# Reading a minibinder interface, one mutant at a time

The target is a YcxB-like C-terminal domain-containing protein from Dysgonomonas, possibly just one domain of it: MELSYTLSTNDYLELQLYNLSHNSGYKKQRKWDRYRLPGLSLLFGAILLFDGMNDILAYVFIASSLLFFMFYQRWSAWMYKRMSKRKVIESMKGESLYEIKLLLGNDVIEVDSKRGHNFFNVHDIKSIIEIERYFYLMMNQYVYIIIPKDQIVDKEQLAGIFEGYRNTKGIPLIHELEWEWK

The starting design is a 68-residue minibinder: HEEEEEEEEKEKLRKRAEKIYERMLKVLEEWMKKFYSPDDNPEIVANNTRFASAAIEIAYSILLKQIQ

Folding the sequences together gives this model.
């Protein structure tokens, strides 16, 4: 099966966020930072309040501590997304779009783009991941093939190929259709 | 006489503000050493440190402006 599509910054960003949301180290750090940042702001407020030179500034730090704690989930989601987007833009080195030609064979996968021509063995696929807008072919934790569903004409043929990979090569299909970045 | 006393009072307040600034920087340093681990993503730690440092600099600037 031959597929032709374009990938933009946002397509690569979604993959980066998917991987980040499944990284246990990032999840642990994000969980603890909910307390670390408000705690620090509270200490700054206490320093200012104890000295008494500017009590209004002390109360600003204390109020900010509460606001950070209450809105941490939203703020951290925005912060991590922004940081990930910056990294994606840097990795694309001024390119805004990549045109991808993908050949899904029985034993070989060919990926052709402006950056090169790559071959992958179907046996090397660790898993096929489905989210709402994409399929990801995971070769290893650092190498993924992105397939945007909205640019695929024959979705039934694609689904058949993935079932073939599962049935004949034992490649797991993982469905996370409700996943979203948050 | 009154001008000299006013200037001495302003200098005393500047030293007080500087002491607050140094204490906040010390607390930030100790906080990062105590509560962040080597396993934490260093870019996120650096970003959080920069944010806290900026807050300290703004607070110090406000204290100095208050003296004027």
């Amino acid at each position: 099966m031959e597929l032709s599509y374009t990938l933009s910054t946002n397509d690569y960003l979604e993959l980066q966020l998917y991987n980040l949301s499944h990284n246990s180290g990032y999840k642990k750090q994000r969980k603890w930072d909910r307390y670390r940042l408000p705690g620090l702001s509270l200490l700054f407020g206490a320093i200012l309040l104890f000295d008494g030179m500017n009590d209004i500034l002390a109360y600003v730090f204390i109020a900010s501590s509460l606001l950070f704690f209450m809105f941490y989930q939203r703020w951290s989601a925005w912060m991590y997304k922004r940081m990930s987007k910056r990294k994606v833009i840097e990795s694309m080195k001024g390119e805004s779009l990549y045109e991808i030609k993908l050949l899904l064979g029985n034993d070989v996968i060919e990926v052709d783009s402006k950056r090169g021509h790559n071959f992958f063995n179907v046996h090397d696929i660790k898993s096929i991941i489905e989210i709402e807008r994409y399929f990801y072919l995971m070769m290893n934790q650092y190498v993924y093939i992105i397939i945007p569903k909205d640019q695929i004409v024959d979705k039934e043929q694609l689904a058949g190929i993935f079932e073939g990979y599962r049935n004949t090569k034992g490649i797991p299909l993982i469905h996370e259709l409700e996943w979203e970045w948050k | 006489h009154e001008e000299e006393e006013e200037e001495e009072e302003k200098e005393k307040l500047r030293k007080r503000a500087e002491k607050i600034y140094e204490r906040m920087l010390k607390v930030l340093e100790e906080w990062m050493k105590k509560f962040y681990s080597p396993d934490d993503n260093p870019e996120i730690v650096a970003n959080n440190t920069r944010f806290a440092s900026a807050a300290i600099e703004i607070a110090y600037s406000i204290l100095l402006k208050q003296i004027q």

Two binder helices and their connecting loop lie against a mostly helical site. The target offers a hydrophobic stretch including Leu40, Phe44, Ile47 and Phe61, with polar residues such as Gln29, Asp33, Arg36 and Lys87 toward one end and Asp51, Met53 and Asn54 at the other.

All structures and outcomes here come from computer prediction, not from experiment. Every substitution is in the binder, and each mutant is built on and compared with the template, the best design so far.

## 1. What happens with tryptophan 31 to alanine and phenylalanine 35 to alanine?

Predicted affinity is about the same. In the first helix, Trp31 covers the target's Arg36, Gly39, Leu40 and Leu43 and hydrogen-bonds to the Arg36 backbone, whereas alanine reaches only Leu40. Position 35 keeps its backbone hydrogen bond to Arg36 and now rests against it. The contacts do not explain why so much lost packing is tolerated. The starting design remains the template.

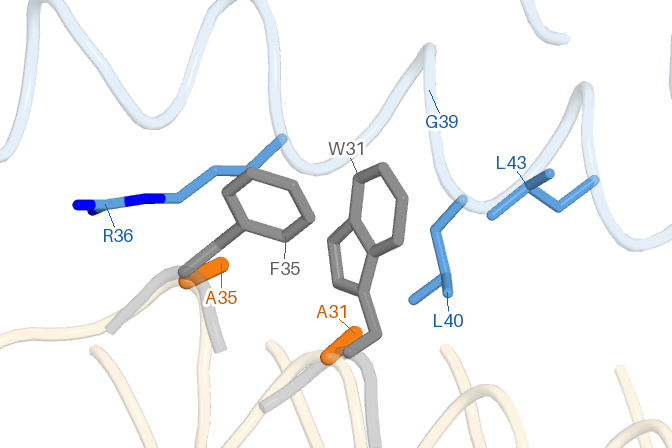
Tryptophan 31 and phenylalanine 35 to alanine near target Arg36, Gly39, Leu40 and Leu43, with old side chains gray, new ones orange and target residues blue. Dashes in these pictures mark polar contacts in a single prediction; the text follows the consensus of the predictions, so the two can differ.

## 2. What comes of leucine 28 to lysine with glutamate 43 to aspartate?

Predicted affinity holds level, and neither is kept. Lys28 lies against the target's Leu40 and Phe44, which leucine only grazes. In the second helix, the shorter Asp43 loses the salt bridge to target Lys87 and most contact with Met83. Gain and loss may cancel.

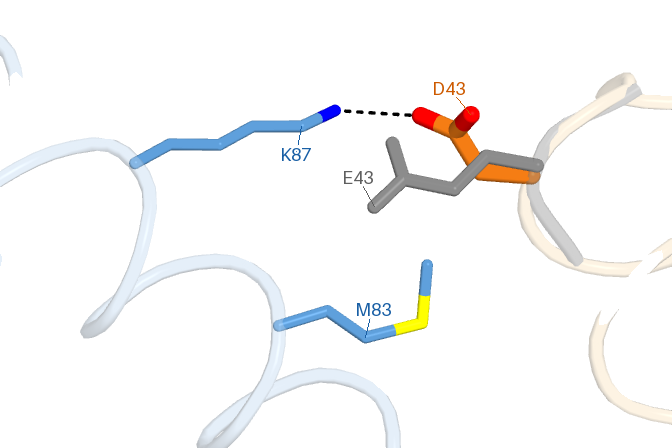
Glutamate 43 to aspartate, with target Met83 and Lys87.

## 3. What does asparagine 41 to aspartate do?

Predicted affinity increases, and this mutant becomes the template. The loop residue keeps its backbone hydrogen bond to the target's Gln29, while adding a salt bridge to Lys87 and a hydrogen bond and packing with Tyr26. Aspartate is about the size of asparagine, so its negative charge is the likely advantage.

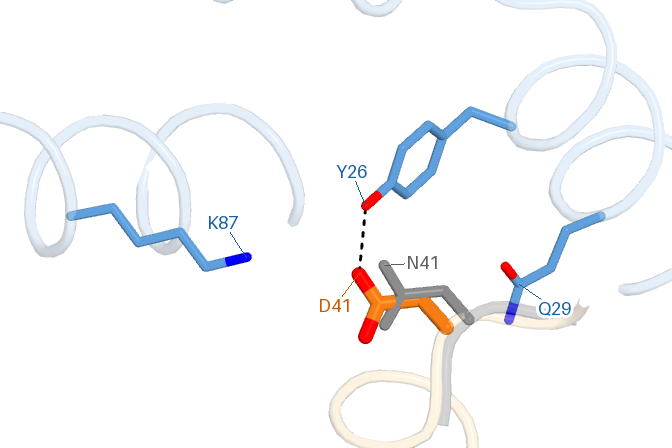
Asparagine 41 to aspartate, with target Tyr26, Gln29 and Lys87.

## 4. How do arginine 23 to tryptophan and aspartate 40 to arginine fare?

Predicted affinity decreases, so both are dropped. Trp23 retains contact with the target's Ile47 and adds Phe50. In the loop, Arg40 trades a salt bridge with target Arg36 for one with Asp33, leaving its positive charge near Arg36. Repulsion is a plausible cause, though the tryptophan could also contribute.

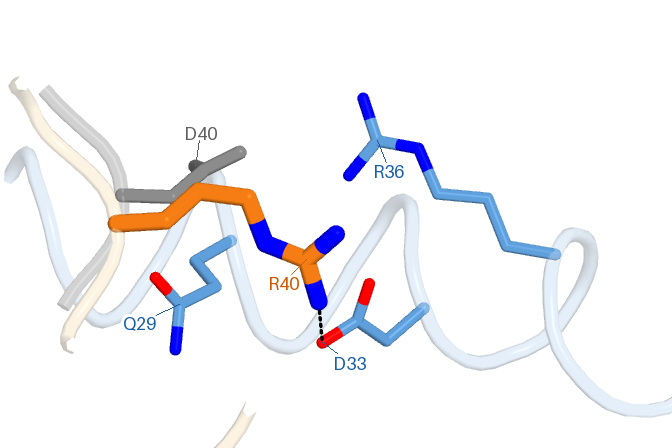
Aspartate 40 to arginine, with target Gln29, Asp33 and Arg36.

## 5. What follows from asparagine 48 to aspartate with glutamine 66 to arginine?

The pair decreases predicted affinity and is set aside. Position 48, in the second helix, still touches the target's Leu37. Gln66 hydrogen-bonds to target Asn54 and the Met53 backbone, but arginine only brushes Asn54. The binder's Asp41 also loses Tyr26, and Glu43 its bridge to Lys87. Either substitution could be responsible.

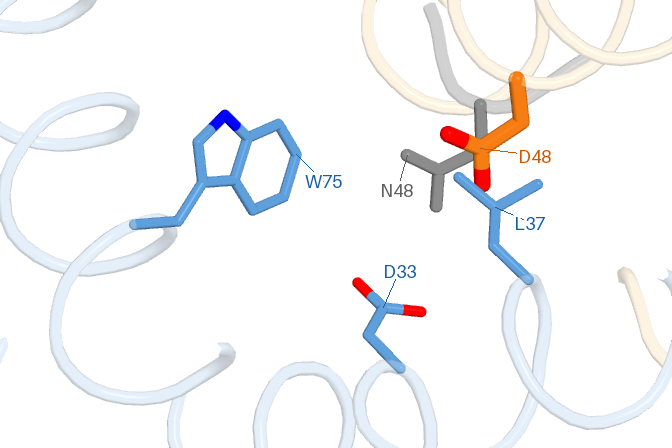
Asparagine 48 to aspartate, with target Asp33, Leu37 and Trp75.

## 6. What is the effect of proline 38 to arginine?

Predicted affinity scarcely moves, and the template stands. Neither side chain at this loop position makes lasting contact with the target, which probably explains the tolerance. The binder's nearby Tyr36 gains a hydrogen bond to target Asp33 without evident benefit.

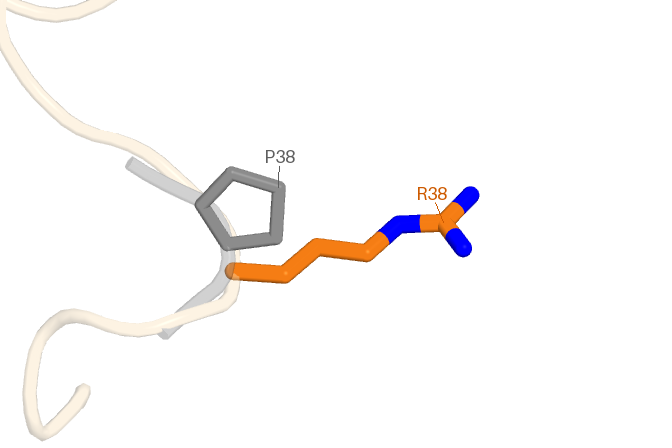
Proline 38 to arginine, with no target residue close enough to show.

## 7. What about aspartate 40 to glutamate with leucine 63 to tyrosine?

The mutant matches the template in predicted affinity and is not adopted. Glu40 preserves the salt bridge to the target's Arg36. Late in the second helix, Tyr63 keeps leucine's contacts with target Met53 and Leu57, adds Leu48 and Asn54, and hydrogen-bonds to Asp51. The binder's Ala17 and Ile20 lose Met53, however, so the ring may just redistribute packing.

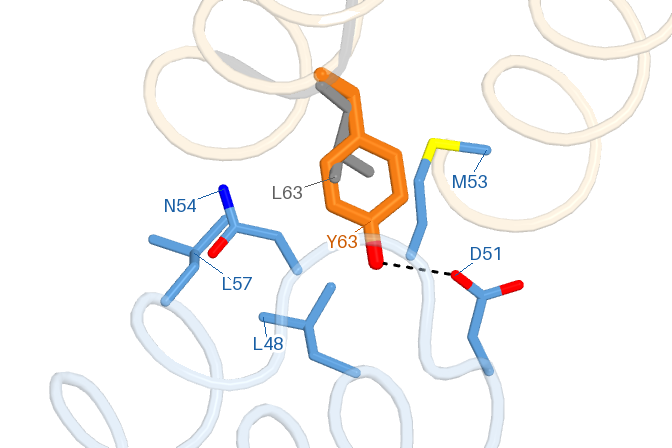
Leucine 63 to tyrosine, with target Leu48, Asp51, Met53, Asn54 and Leu57.

## 8. What results from aspartate 40 to tryptophan and alanine 59 to isoleucine?

There is a decrease in predicted affinity, and both are discarded. Trp40 lies against the target's Gln29, Trp32 and Arg36 but cannot form a salt bridge. Ile59 extends alanine's contact with target Phe61 to Leu48 and Leu57, while the binder's Met24 loses Phe61 and Val27 loses Phe44 and Ile47. Lost charge, crowding between the helices or both may be the cause.

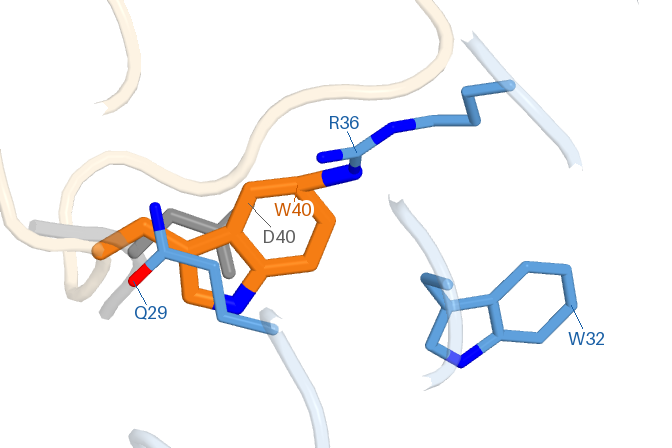
Aspartate 40 to tryptophan, with target Gln29, Trp32 and Arg36.

## 9. How does isoleucine 67 to phenylalanine fare?

Predicted affinity is essentially unchanged, so isoleucine stays. At the tip of the second helix, both side chains rest on the target's Met53. Either hydrophobic shape seems adequate there.

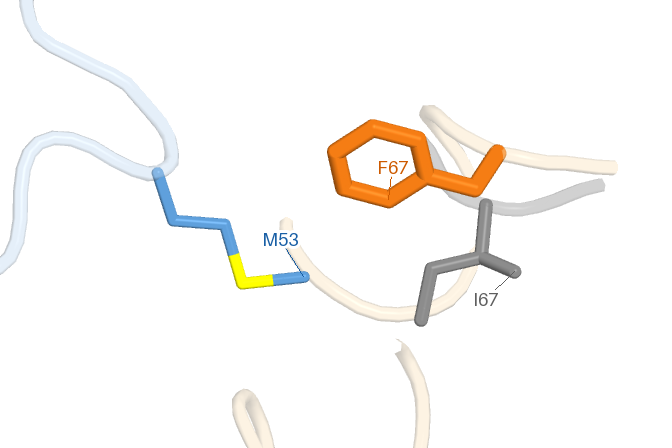
Isoleucine 67 to phenylalanine, with target Met53.

## 10. What does isoleucine 56 to methionine do?

It leaves predicted affinity about where it is, and is not kept. Flexible methionine meets the target's Phe44 as branched isoleucine does, while the binder's Met24 shifts from target Phe61 to Leu48. This looks like an even exchange of nonpolar contacts.

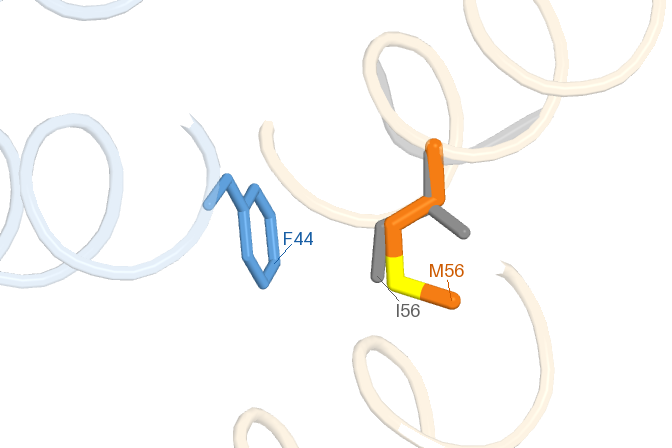
Isoleucine 56 to methionine, with target Phe44.

## 11. What happens with asparagine 48 to aspartate alone?

Predicted affinity decreases, and the template keeps asparagine. Contact with the target's Leu37 survives, but the new negative charge sits near target Asp33. The binder's Asp41 and Ile44 lose packing with Tyr26, and Glu43 loses its bridge to Lys87. Repulsion may unsettle this end of the interface, and this substitution could account for mutant 5 without help from Arg66.

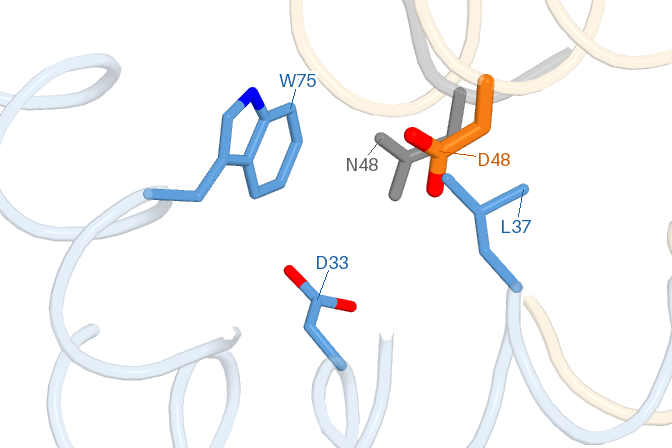
Asparagine 48 to aspartate, with target Asp33, Leu37 and Trp75.

## 12. What comes of glutamate 43 to arginine with asparagine 48 to lysine?

Together they decrease predicted affinity, and neither carries forward. Lys48 forms a salt bridge with the target's Asp33 but leaves Leu37. Arg43 gives up packing on target Met83 and salt bridges to Arg86 and Lys87, and the binder's residues 40, 41 and 44 lose contacts with Gln29. Reversing the charge beside a basic patch probably hurts, but lysine's own effect is unknown.

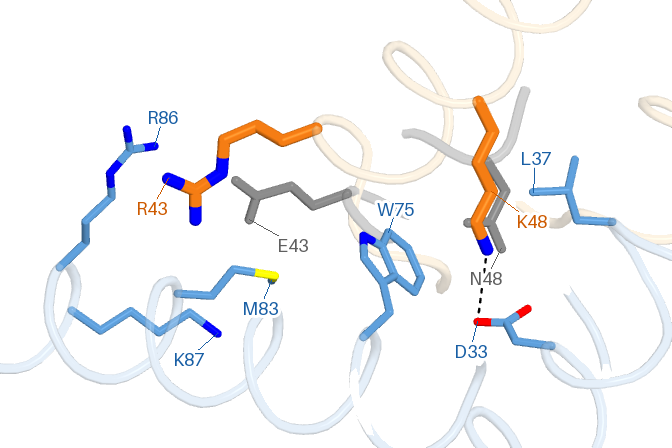
Glutamate 43 to arginine and asparagine 48 to lysine, with target Asp33, Leu37, Met83, Arg86 and Lys87.

## 13. What about arginine 16 to glutamine with alanine 17 to isoleucine?

Predicted affinity shows no real change, and the template is retained. Both first-helix positions still touch the target's Met53, but Gln16 loses arginine's salt bridge and hydrogen bond with target Asp51. That pairing may be dispensable, or the larger Ile17 may compensate.

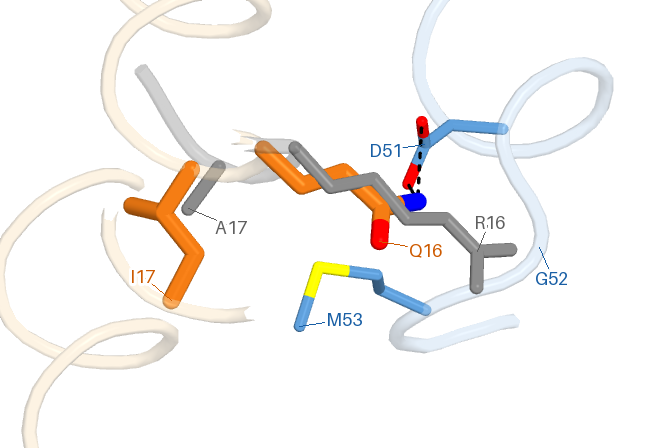
Arginine 16 to glutamine and alanine 17 to isoleucine, with target Asp51, Gly52 and Met53.

## 14. How do methionine 24 to isoleucine and aspartate 41 to methionine fare?

Predicted affinity decreases, and both are left behind. Ile24 keeps the target's Phe44 and Ile47 but swaps Phe61 for Leu48. Met41 still touches target Tyr26, yet loses the hydrogen bond to it and the salt bridge to Lys87. This fits the value of aspartate seen in mutant 3, although Ile24 may share the cost.

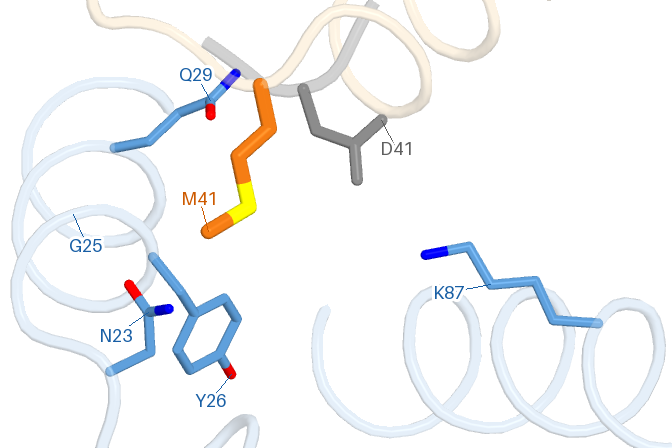
Aspartate 41 to methionine, with target Tyr26, Gln29 and Lys87.

## 15. What follows from valine 27 to alanine with asparagine 47 to isoleucine?

Predicted affinity increases, and both enter the template. Ala27 keeps the target's Leu43 but gives up Phe44 and Ile47. In the second helix, Asn47 hardly reaches target Met79, whereas the binder's new isoleucine nestles against Met79 and Met83. A nonpolar partner for these methionines is a plausible source of the gain, but neither substitution is tested alone.

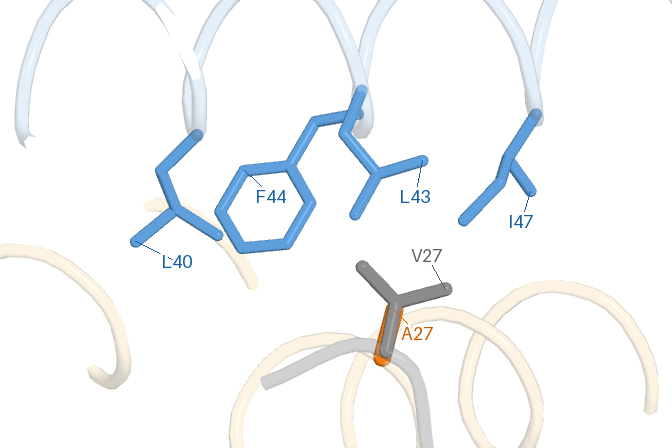
Valine 27 to alanine, with target Leu40, Leu43, Phe44 and Ile47.

## What this target wants

Mutant 15 is the best design overall, combining Ala27, Asp41 and Ile47, with a confidently modelled interface and higher predicted affinity than the start: HEEEEEEEEKEKLRKRAEKIYERMLKALEEWMKKFYSPDDDPEIVAINTRFASAAIEIAYSILLKQIQ

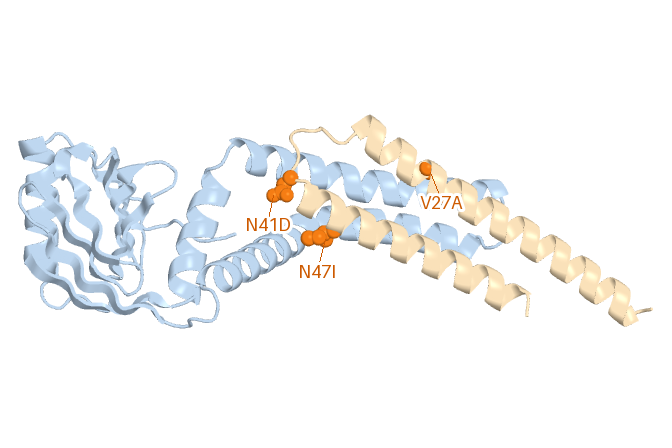
The final complex, with the target pale blue, the binder pale orange and side chains that differ from the start as orange spheres.

The predictions favor an acidic binder loop and start of the second helix. Asp41 has the clearest support: it hydrogen-bonds to target Tyr26, although its bridge to Lys87 is absent from the final model. Aspartate or glutamate at binder position 40 pairs with target Arg36, and Glu43 with Arg86 and Lys87. Neutral Asn48 suits target Asp33, to which it hydrogen-bonds in the final model.

Nonpolar side chains carry most of the remaining modelled interface. The binder's Ile44 and Ile47 meet the target around Met83, Met24, Ile56 and Ala59 cover Phe44 and Phe61, and Ile20, Leu63 and Ile67 surround Met53. Alanine at 27 is favored in company with Ile47, while extra bulk at 63 or 67 brings no predicted gain.

The predictions argue most directly against aspartate at 48. Less certainly, because the evidence comes from paired substitutions, they disfavor arginine at 40 or 43 and replacing the acids at 40 or 41 with large nonpolar side chains.